The target is the SAV-6107-like HEPN domain-containing protein from Nocardiaceae.

Target sequence: MFEVMTNPVTGPTSGNSGKRGDVRNPASRRGSVLLDRADALLAQSVGAGGPADRFHSAYLAALRGAGAVLAAEGPAAGSKRTRTRNAWVLMAGAAPEFANWADYFAGHSGTRAAIEAGMSRTLTDLEADEFFVEVGRFLQAVEDHIGRGAGLDLRAS

Starting binder sequence: MSVEEVREAFAEAARSSSPEEAYRKMEEILEAIQERFLSSPSSASTRRRMREALFVAREFFSLFRN

Folding the sequences together gives this model.
């Protein structure tokens, strides 16, 4: 029994050692690291001078958030490794409660691709600001999701 | 650094004698926020506070651009 062994770092037995949200679990720790990186990218977005750059950094932050969801759900959800590389599809499959977020971000994939190809469009400051706010909300939802799996918040829940 | 301290710092920066100086000071405050993410392990509550600080920062950068 993995719980009996108390091995917080190594749990190759996927189901037993992969409790989502347990901060001693390597998957939960990886989720937290990815959220730290996401917030750094969100900060970079705030400081970027143009709306395309602000959008792009925020989109990268959201990708880190999707990665955090996938890490928290464990290898069972992502063990199909060859079906798709689309982070939003993977996130929706691994954690269906994020399907609406996945749809929202997938709707912005074309804008991201155009910016990366150097084909800037007239992305407005308003569009970039709205996207930033939604990414911030998404990251908070990811935080809450990981926290529910790690244990109980007995104060407010 | 509390979110209120962040807001006060941005407000002070925004009162600089020139737009170029204000922007430079706001960039320095943002960099300090980013360094907190890098210099110590984050808890969930620390990340939440940093996101709140980033929303304050965004408000000031947005106002400066208008």
């Amino acid at each position: 029994m993995f719980e009996v062994m108390t091995n917080p770092v190594t749990g190759p037995t996927s189901g037993n050692s992969g409790k989502r949200g347990d901060v001693r679990n390597p998957a939960s720790r990886r989720g937290s690291v990815l959220l730290d990186r996401a917030d750094a990218l969100l900060a970079q977005s705030v400081g970027a001078g143009g709306p395309a750059d602000r959008f792009h950094s925020a989109y990268l932050a959201a990708l880190r958030g999707a990665g955090a969801v996938l890490a928290a759900e464990g290898p069972a959800a992502g063990s199909k490794r060859t079906r798709t590389r689309n982070a939003w599809v993977l996130m929706a499959g691994a954690a269906p409660e994020f399907a609406n977020w996945a749809d929202y971000f997938a709707g912005h994939s074309g804008t991201r691709a155009a910016i990366e190809a150097g084909m800037s469009r007239t992305l407005t400051d308003l569009e970039a600001d709205e996207f930033f706010v939604e990414v911030g909300r998404f990251l908070q939802a990811v935080e809450d999701h990981i926290g529910r799996g790690a244990g109980l918040d007995l104060r407010a829940s | 650094m509390s979110v209120e301290e962040v807001r006060e710092a941005f407000a002070e920066a925004a009162r600089s004698s020139s737009p170029e100086e204000a922007y430079r000071k706001m960039e320095e405050i943002l960099e300090a926020i980013q360094e907190r993410f890098l210099s110590s392990p984050s808890s969930a509550s620390t990340r939440r506070r940093m996101r709140e600080a980033l929303f304050v920062a965004r408000e000031f950068f947005s106002l400066f651009r208008n």

All structures and effects on binding described here come from computation, not from experiment.

## Mutant 1: Gln34Tyr

Gln34, in the binder's second helix, rests against the target's Ala43. What does a tyrosine do in its place?

Gln34Tyr is a far poorer predicted binder, and the starting design remains the parent. The mutant cannot be placed on the target with confidence, so its contacts are unknown. One plausible reason is that a rigid aromatic ring does not fit where the slimmer, more flexible glutamine meets the target helix.

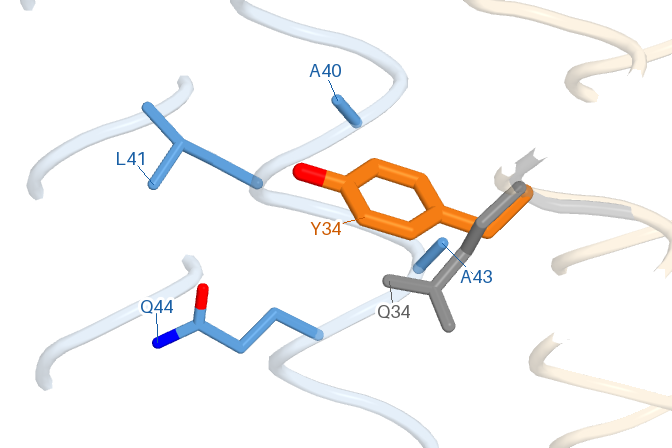
Gln34Tyr is overlaid on the parent's pose near target Ala40, Leu41, Ala43 and Gln44, with the old side chain in gray, the new one in orange and target residues in blue. Dashes in these pictures mark polar contacts in a single prediction; some don't hold up in repeat predictions, and the text doesn't count them.

## Mutant 2: Arg51Gln

In the binder's third helix, Arg51 forms salt bridges with the target's Asp39 and Glu143 and lies against its Leu139. Can glutamine fill this role?

The mutation is expected to reduce affinity sharply, and it is dropped. No reliable bound arrangement emerges. Glutamine can donate hydrogen bonds, but it is shorter and uncharged, so it probably cannot replace an arginine that pairs with both acidic side chains.

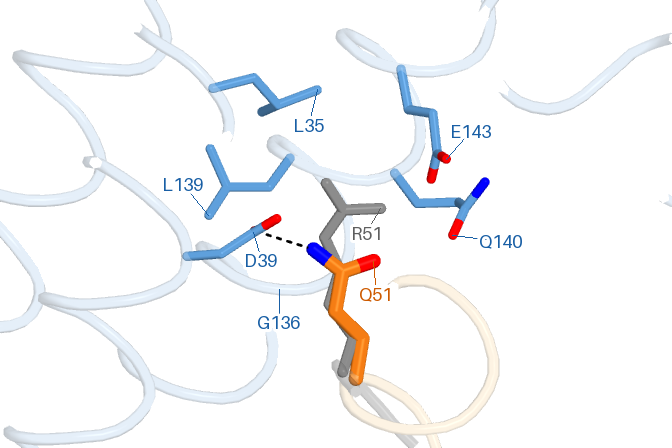
Arg51Gln is shown with target residues including Asp39, Leu139, Gln140 and Glu143.

## Mutant 3: Phe55Asn

The binder's Phe55, also in the third helix, sits against the target's Phe132, Val133 and Gly136. What happens when its ring gives way to a small, polar asparagine?

Phe55Asn is a better predicted binder and becomes the parent. Asn55 only grazes target Phe132 and Val133, while the binder's Arg58 gains contact with target Asp129. Giving up hydrophobic contact usually carries a cost, but here removing the bulky ring may let the neighboring part of the helix settle more comfortably.

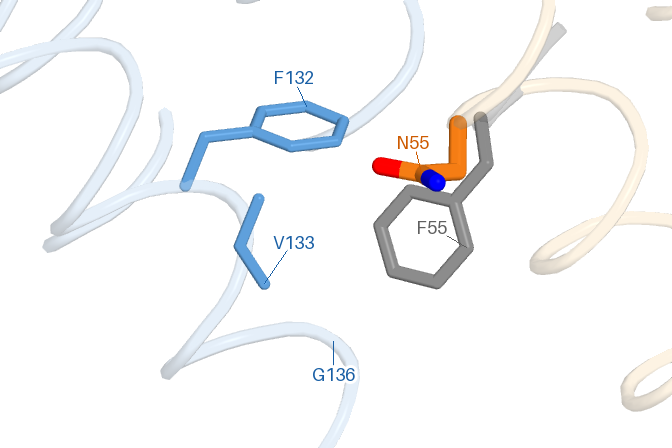
Phe55Asn is shown beside target Phe132, Val133 and Gly136.

## Mutant 4: Leu30Ser and Arg65Glu

Leu30, in the binder's second helix, contacts target Val46. Arg65, near the end of the third helix, forms a salt bridge with target Asp129 but also lies against the positively charged target Arg54. How does the binder fare with serine at 30 and glutamate at 65?

This pair makes a poorer predicted binder, and neither mutation is kept. Ser30 hardly reaches Val46. Glu65 pairs with Arg54 but sits close to the target's Asp125, trading one like-charge neighbor for another.

Nearby, binder Leu54 picks up contact with target Val46. Binder Arg58 loses its packing against target Asp129 and Val133, hydrogen bonds to the Val46 backbone and approaches Arg54. Lost hydrophobic contact, the new arrangement of charges, or both could be responsible.

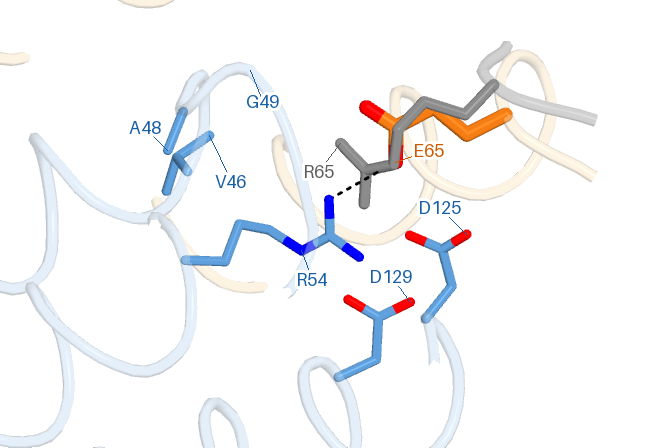
Arg65Glu is shown with target residues including Val46, Arg54, Asp125 and Asp129.

## Mutant 5: Ser62Gly

Ser62, in the binder's third helix, makes a hydrogen bond to target Asp129. What follows from removing its side chain?

Predicted affinity is essentially unchanged, and the parent keeps its serine. Gly62 has no lasting contact with the target, but binder Arg65 gains hydrogen bonds to the backbone of target Val46 and Ala48. These may offset the loss, or the serine's bond may contribute little to begin with.

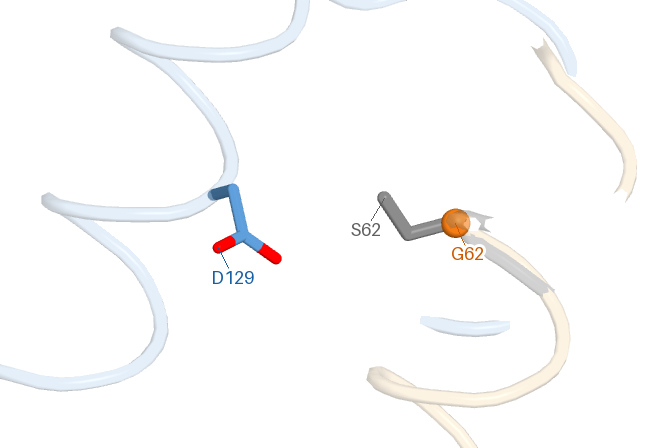
Ser62Gly is shown next to target Asp129.

## Mutant 6: Arg47Glu and Arg48Gln

Early in the binder's third helix, Arg47 forms salt bridges with the target's Asp36 and Glu143, hydrogen bonds to its Ser32 and touches its Leu35. Binder Arg48 lies against target Gln140 and pairs with target Asp144. What is the effect of reversing the first charge and neutralizing the second?

Together, the mutations are expected to reduce affinity greatly, so the parent stands. The modelled complex is too uncertain to show new contacts. A glutamate facing Asp36 and Glu143 would probably turn attraction into repulsion, although this mutant cannot separate that effect from the change at 48.

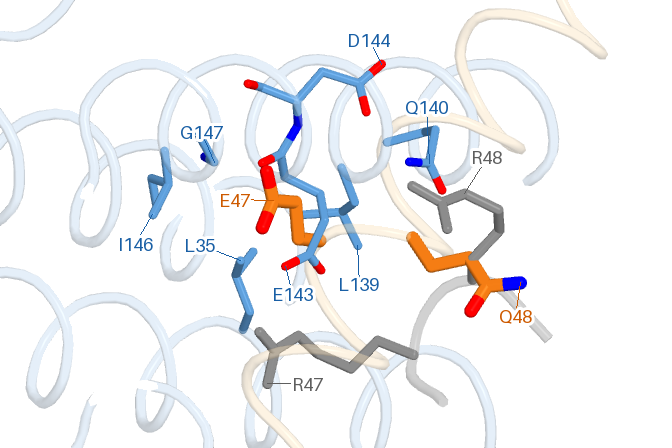
Arg47Glu and Arg48Gln are overlaid on the parent's pose, with target residues including Leu35, Gln140, Glu143 and Asp144.

## Mutant 7: Arg48Lys

The parent still has Arg48, touching target Gln140 and forming a salt bridge with target Asp144. Does it matter if lysine carries the positive charge instead?

Arg48Lys is expected to enhance affinity, and it joins Phe55Asn in the parent. Lys48 stays against Gln140 but makes no salt bridge with Asp144. That bridge therefore seems dispensable, though the contacts do not explain why lysine does better.

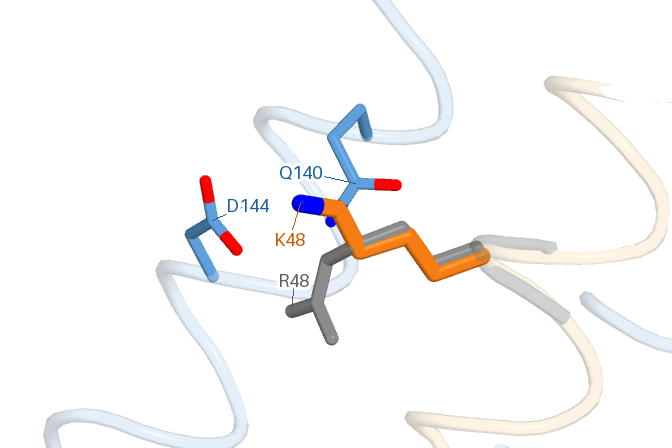
Arg48Lys is shown with target Gln140 and Asp144.

## Mutant 8: Leu54Ile

Midway along the binder's third helix, Leu54 nestles against the target's Leu42 and Ala43. How does its isomer, isoleucine, compare?

The result is a much poorer predicted binder, and leucine stays. Ile54 still touches Leu42 and Ala43 and also reaches target Phe132, so no lost contact accounts for the drop. Isoleucine branches closer to the backbone and is less favorable in a helix, which may disturb a closely fitted site.

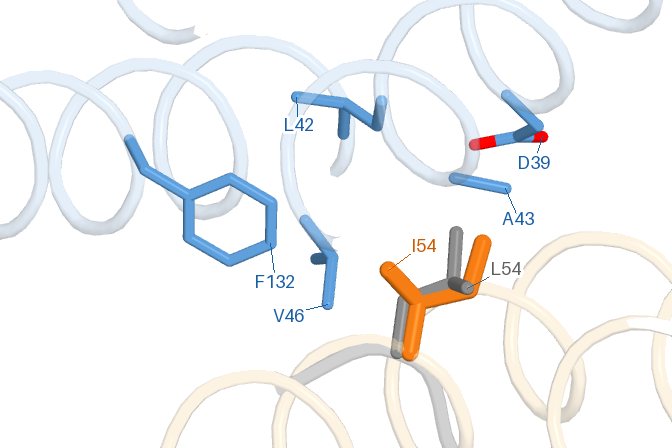
Leu54Ile is shown among target Asp39, Leu42, Ala43, Val46 and Phe132.

## Mutant 9: Leu30Phe

Binder Leu30 meets the target at Val46. What does a larger hydrophobic side chain, phenylalanine, do here?

Leu30Phe is about as good a predicted binder as the parent and is not carried forward. The ring touches target Ala43, Val46 and Gly47, and binder Leu54 also gains contact with Val46. The position appears to have room for extra bulk, but the broader contact brings no evident benefit.

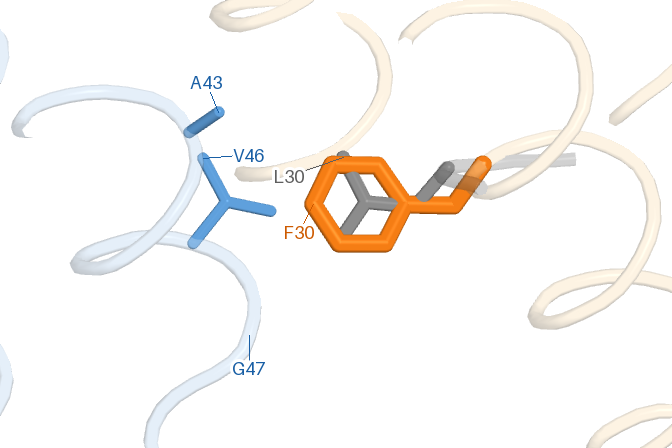
Leu30Phe is shown beside target Ala43, Val46 and Gly47.

## Mutant 10: Ser42Tyr

Ser42, in the loop between the binder's second and third helices, hydrogen bonds to target Asp36. How does tyrosine, which also carries a hydroxyl, perform?

This mutation is expected to reduce affinity and is set aside. Tyr42 only brushes Asp36, and the hydrogen bond is gone. Tyrosine holds its hydroxyl much farther from the backbone, probably too far to reproduce the serine's geometry.

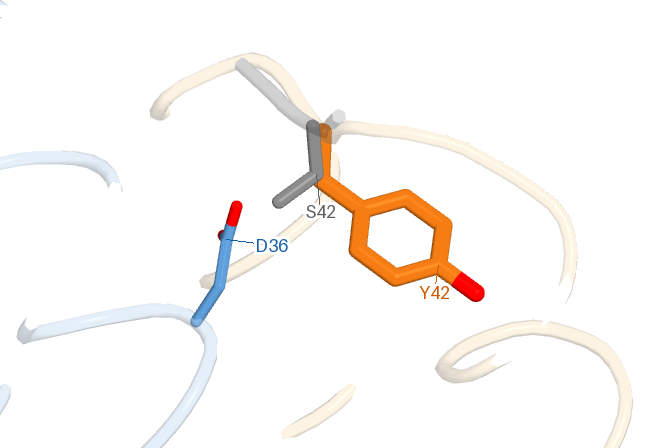
Ser42Tyr is shown next to target Asp36.

## Mutant 11: Arg47Asn

Binder Arg47 lies along the target's Ser32 and Leu35 and forms salt bridges with its Asp36 and Glu143. What if this residue alone changes, to a neutral asparagine?

A large reduction in affinity is expected, and the parent retains Arg47. The mutant has no dependable modelled position on the target. Asparagine adds no negative charge, so losing the arginine's charge and reach seems damaging enough without added repulsion. This also fits the outcome of the pair containing Arg47Glu.

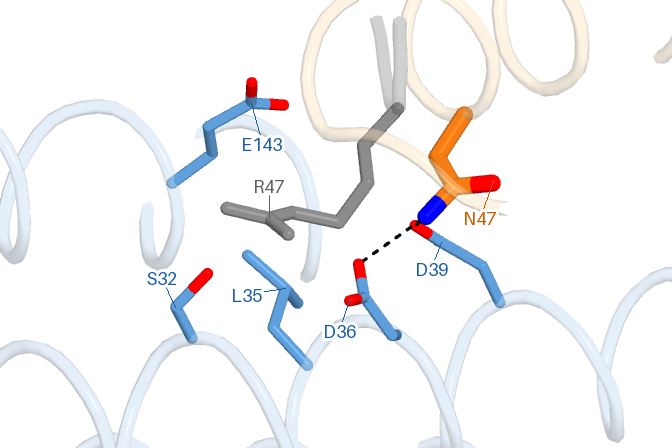
Arg47Asn is shown with target Ser32, Leu35, Asp36, Asp39 and Glu143.

## Mutant 12: Arg58Phe

In the parent's third helix, Arg58 contacts target Asp129, Phe132 and Val133, forming a salt bridge with the aspartate. What comes of replacing it with an uncharged aromatic ring?

Expected affinity stays about level, and the mutation is not adopted. Phe58 touches the same target residues without the salt bridge. Covering this patch may matter more than carrying a charge, or the ring's hydrophobic contact may make up for the lost pairing.

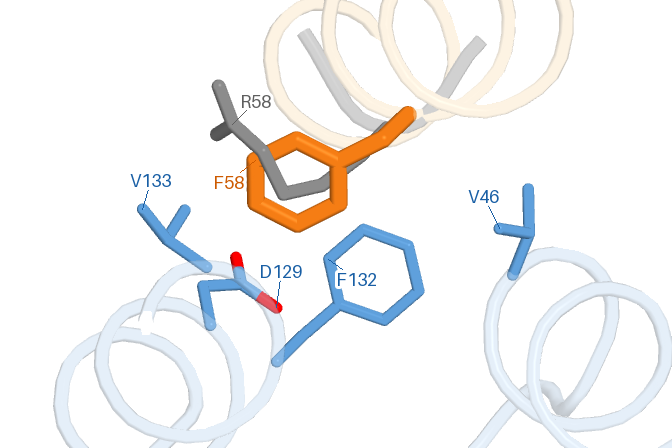
Arg58Phe is shown among target Val46, Asp129, Phe132 and Val133.

## Mutant 13: Ala44Gly and Leu54Phe

Ala44, at the start of the binder's third helix, touches target Glu143, while binder Leu54 sits against target Leu42 and Ala43. What happens when the first shrinks to glycine and the second grows to phenylalanine?

The double mutant is a far poorer predicted binder and is discarded. How it would sit on the target is unclear. Glycine may loosen the start of the helix, and phenylalanine may crowd a site that is already sensitive to isoleucine. Neither mutation is tested alone, so the loss cannot be assigned to one of them.

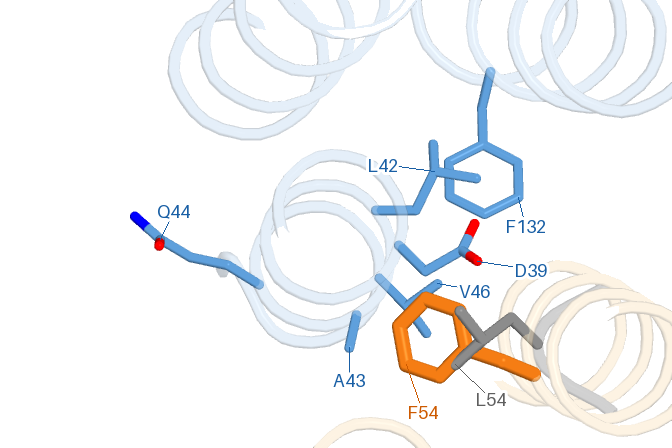
Leu54Phe is overlaid on the parent's pose, with target residues including Leu42, Ala43, Val46 and Phe132.

## Mutant 14: Leu38Gln

Near the end of the binder's second helix, Leu38 leans on target Ala40. Does a polar glutamine change the picture?

There is little difference in predicted affinity, and the parent stays as it is. Gln38 makes no consistent contact with the target, which suggests that the leucine's contact with Ala40 contributes little.

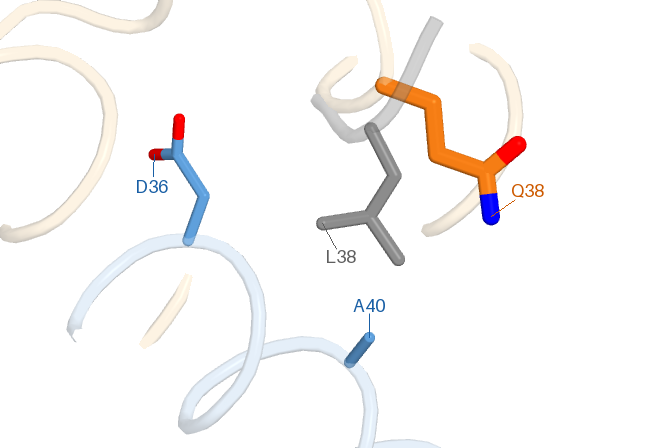
Leu38Gln is shown near target Asp36 and Ala40.

## Mutant 15: Ser40Glu and Arg58His

The binder's loop residue Ser40 has no regular contact with the target. Its Arg58 pairs with target Asp129 and touches target Phe132 and Val133. How do glutamate at 40 and histidine at 58 fare together?

They make a better predicted binder, and both pass into the parent. Glu40, like the serine, has no settled partner on the target. His58 lies against Asp129 and Phe132 and hydrogen bonds to the backbone of Asp129. A compact ring that can also form a hydrogen bond may suit this patch. An indirect effect of Glu40 remains possible, however, so the gain belongs to the pair.

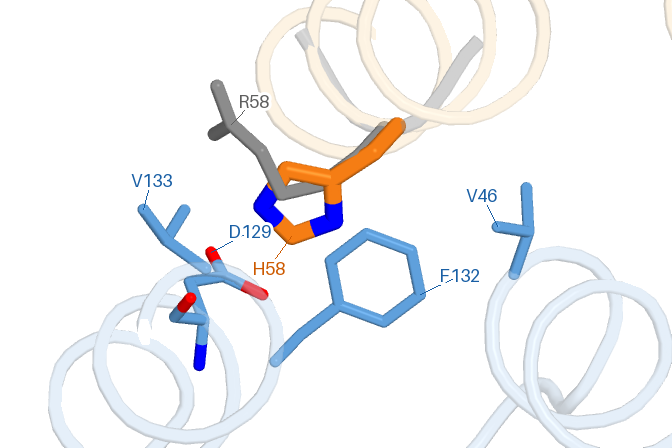
Arg58His is shown among target Val46, Asp129, Phe132 and Val133.

## Mutant 16: Ser42Tyr

Binder Ser42 still hydrogen bonds to target Asp36, but its loop now contains Glu40. How does tyrosine fare in this new setting?

Once again it gives a poorer predicted binder, and serine is retained. Tyr42 now rests against Asp36 but still makes no hydrogen bond to it. The same outcome in both parents suggests that contact from a ring does not replace the serine's short polar link.

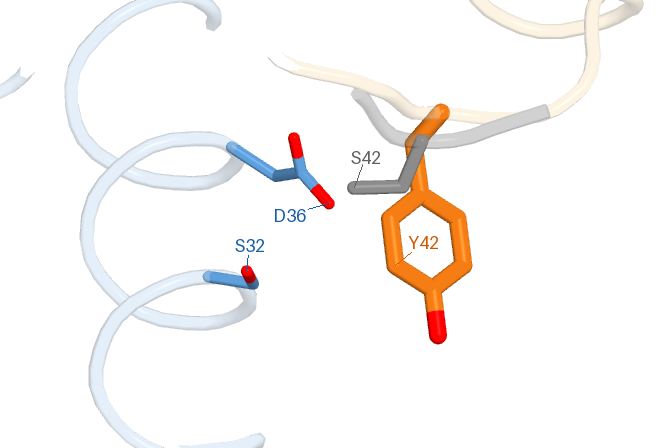
Ser42Tyr is shown with target Ser32 and Asp36.

## What this target wants

The best design overall is mutant 15, which carries Ser40Glu, Arg48Lys, Phe55Asn and Arg58His. It is a far better predicted binder than the starting design, and its interface is modelled with confidence.

Final binder sequence: MSVEEVREAFAEAARSSSPEEAYRKMEEILEAIQERFLSEPSSASTRKRMREALNVAHEFFSLFRN

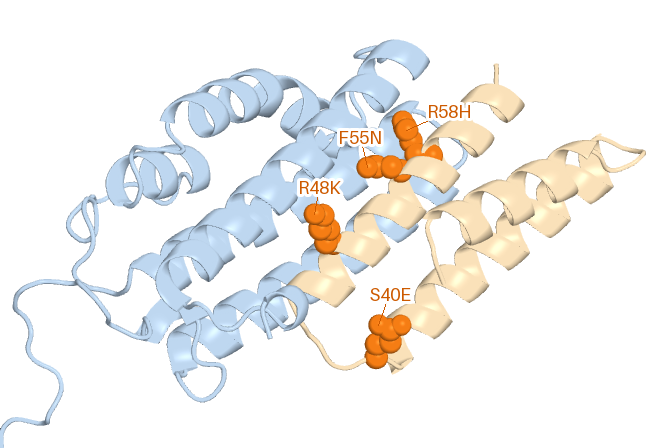
The whole final complex is shown with the target in pale blue, the binder in pale orange and the side chains that differ from the start as orange spheres.

Above all, the predictions favor long, positively charged side chains at binder positions 47 and 51, and leucine at 54. The arginines engage the target's acidic cluster of Asp36, Asp39 and Glu143, and replacing either with a neutral amide is expected to reduce affinity severely. Leu54 fits against target Leu42 and Ala43, where shape seems to matter as well as hydrophobicity.

Around this core, the predictions favor a small hydrogen bond donor, serine, at binder position 42 facing target Asp36. They prefer lysine to arginine at 48 and asparagine to phenylalanine at 55. Histidine at 58, against target Asp129 and Phe132, is favored in combination with glutamate at 40. Either leucine or phenylalanine serves at 30 to cover target Val46, while binder positions 38 and 62 each tolerate losing their contact.

The changes to avoid, on these predictions, are loss of the positive charge at 47 or 51, isoleucine at 54, and tyrosine at 34 or 42. The pairs Leu30Ser with Arg65Glu, Arg47Glu with Arg48Gln, and Ala44Gly with Leu54Phe are also disfavored. Added bulk is no dependable route to higher predicted affinity against this target, which appears to reward matched charge and a close fit.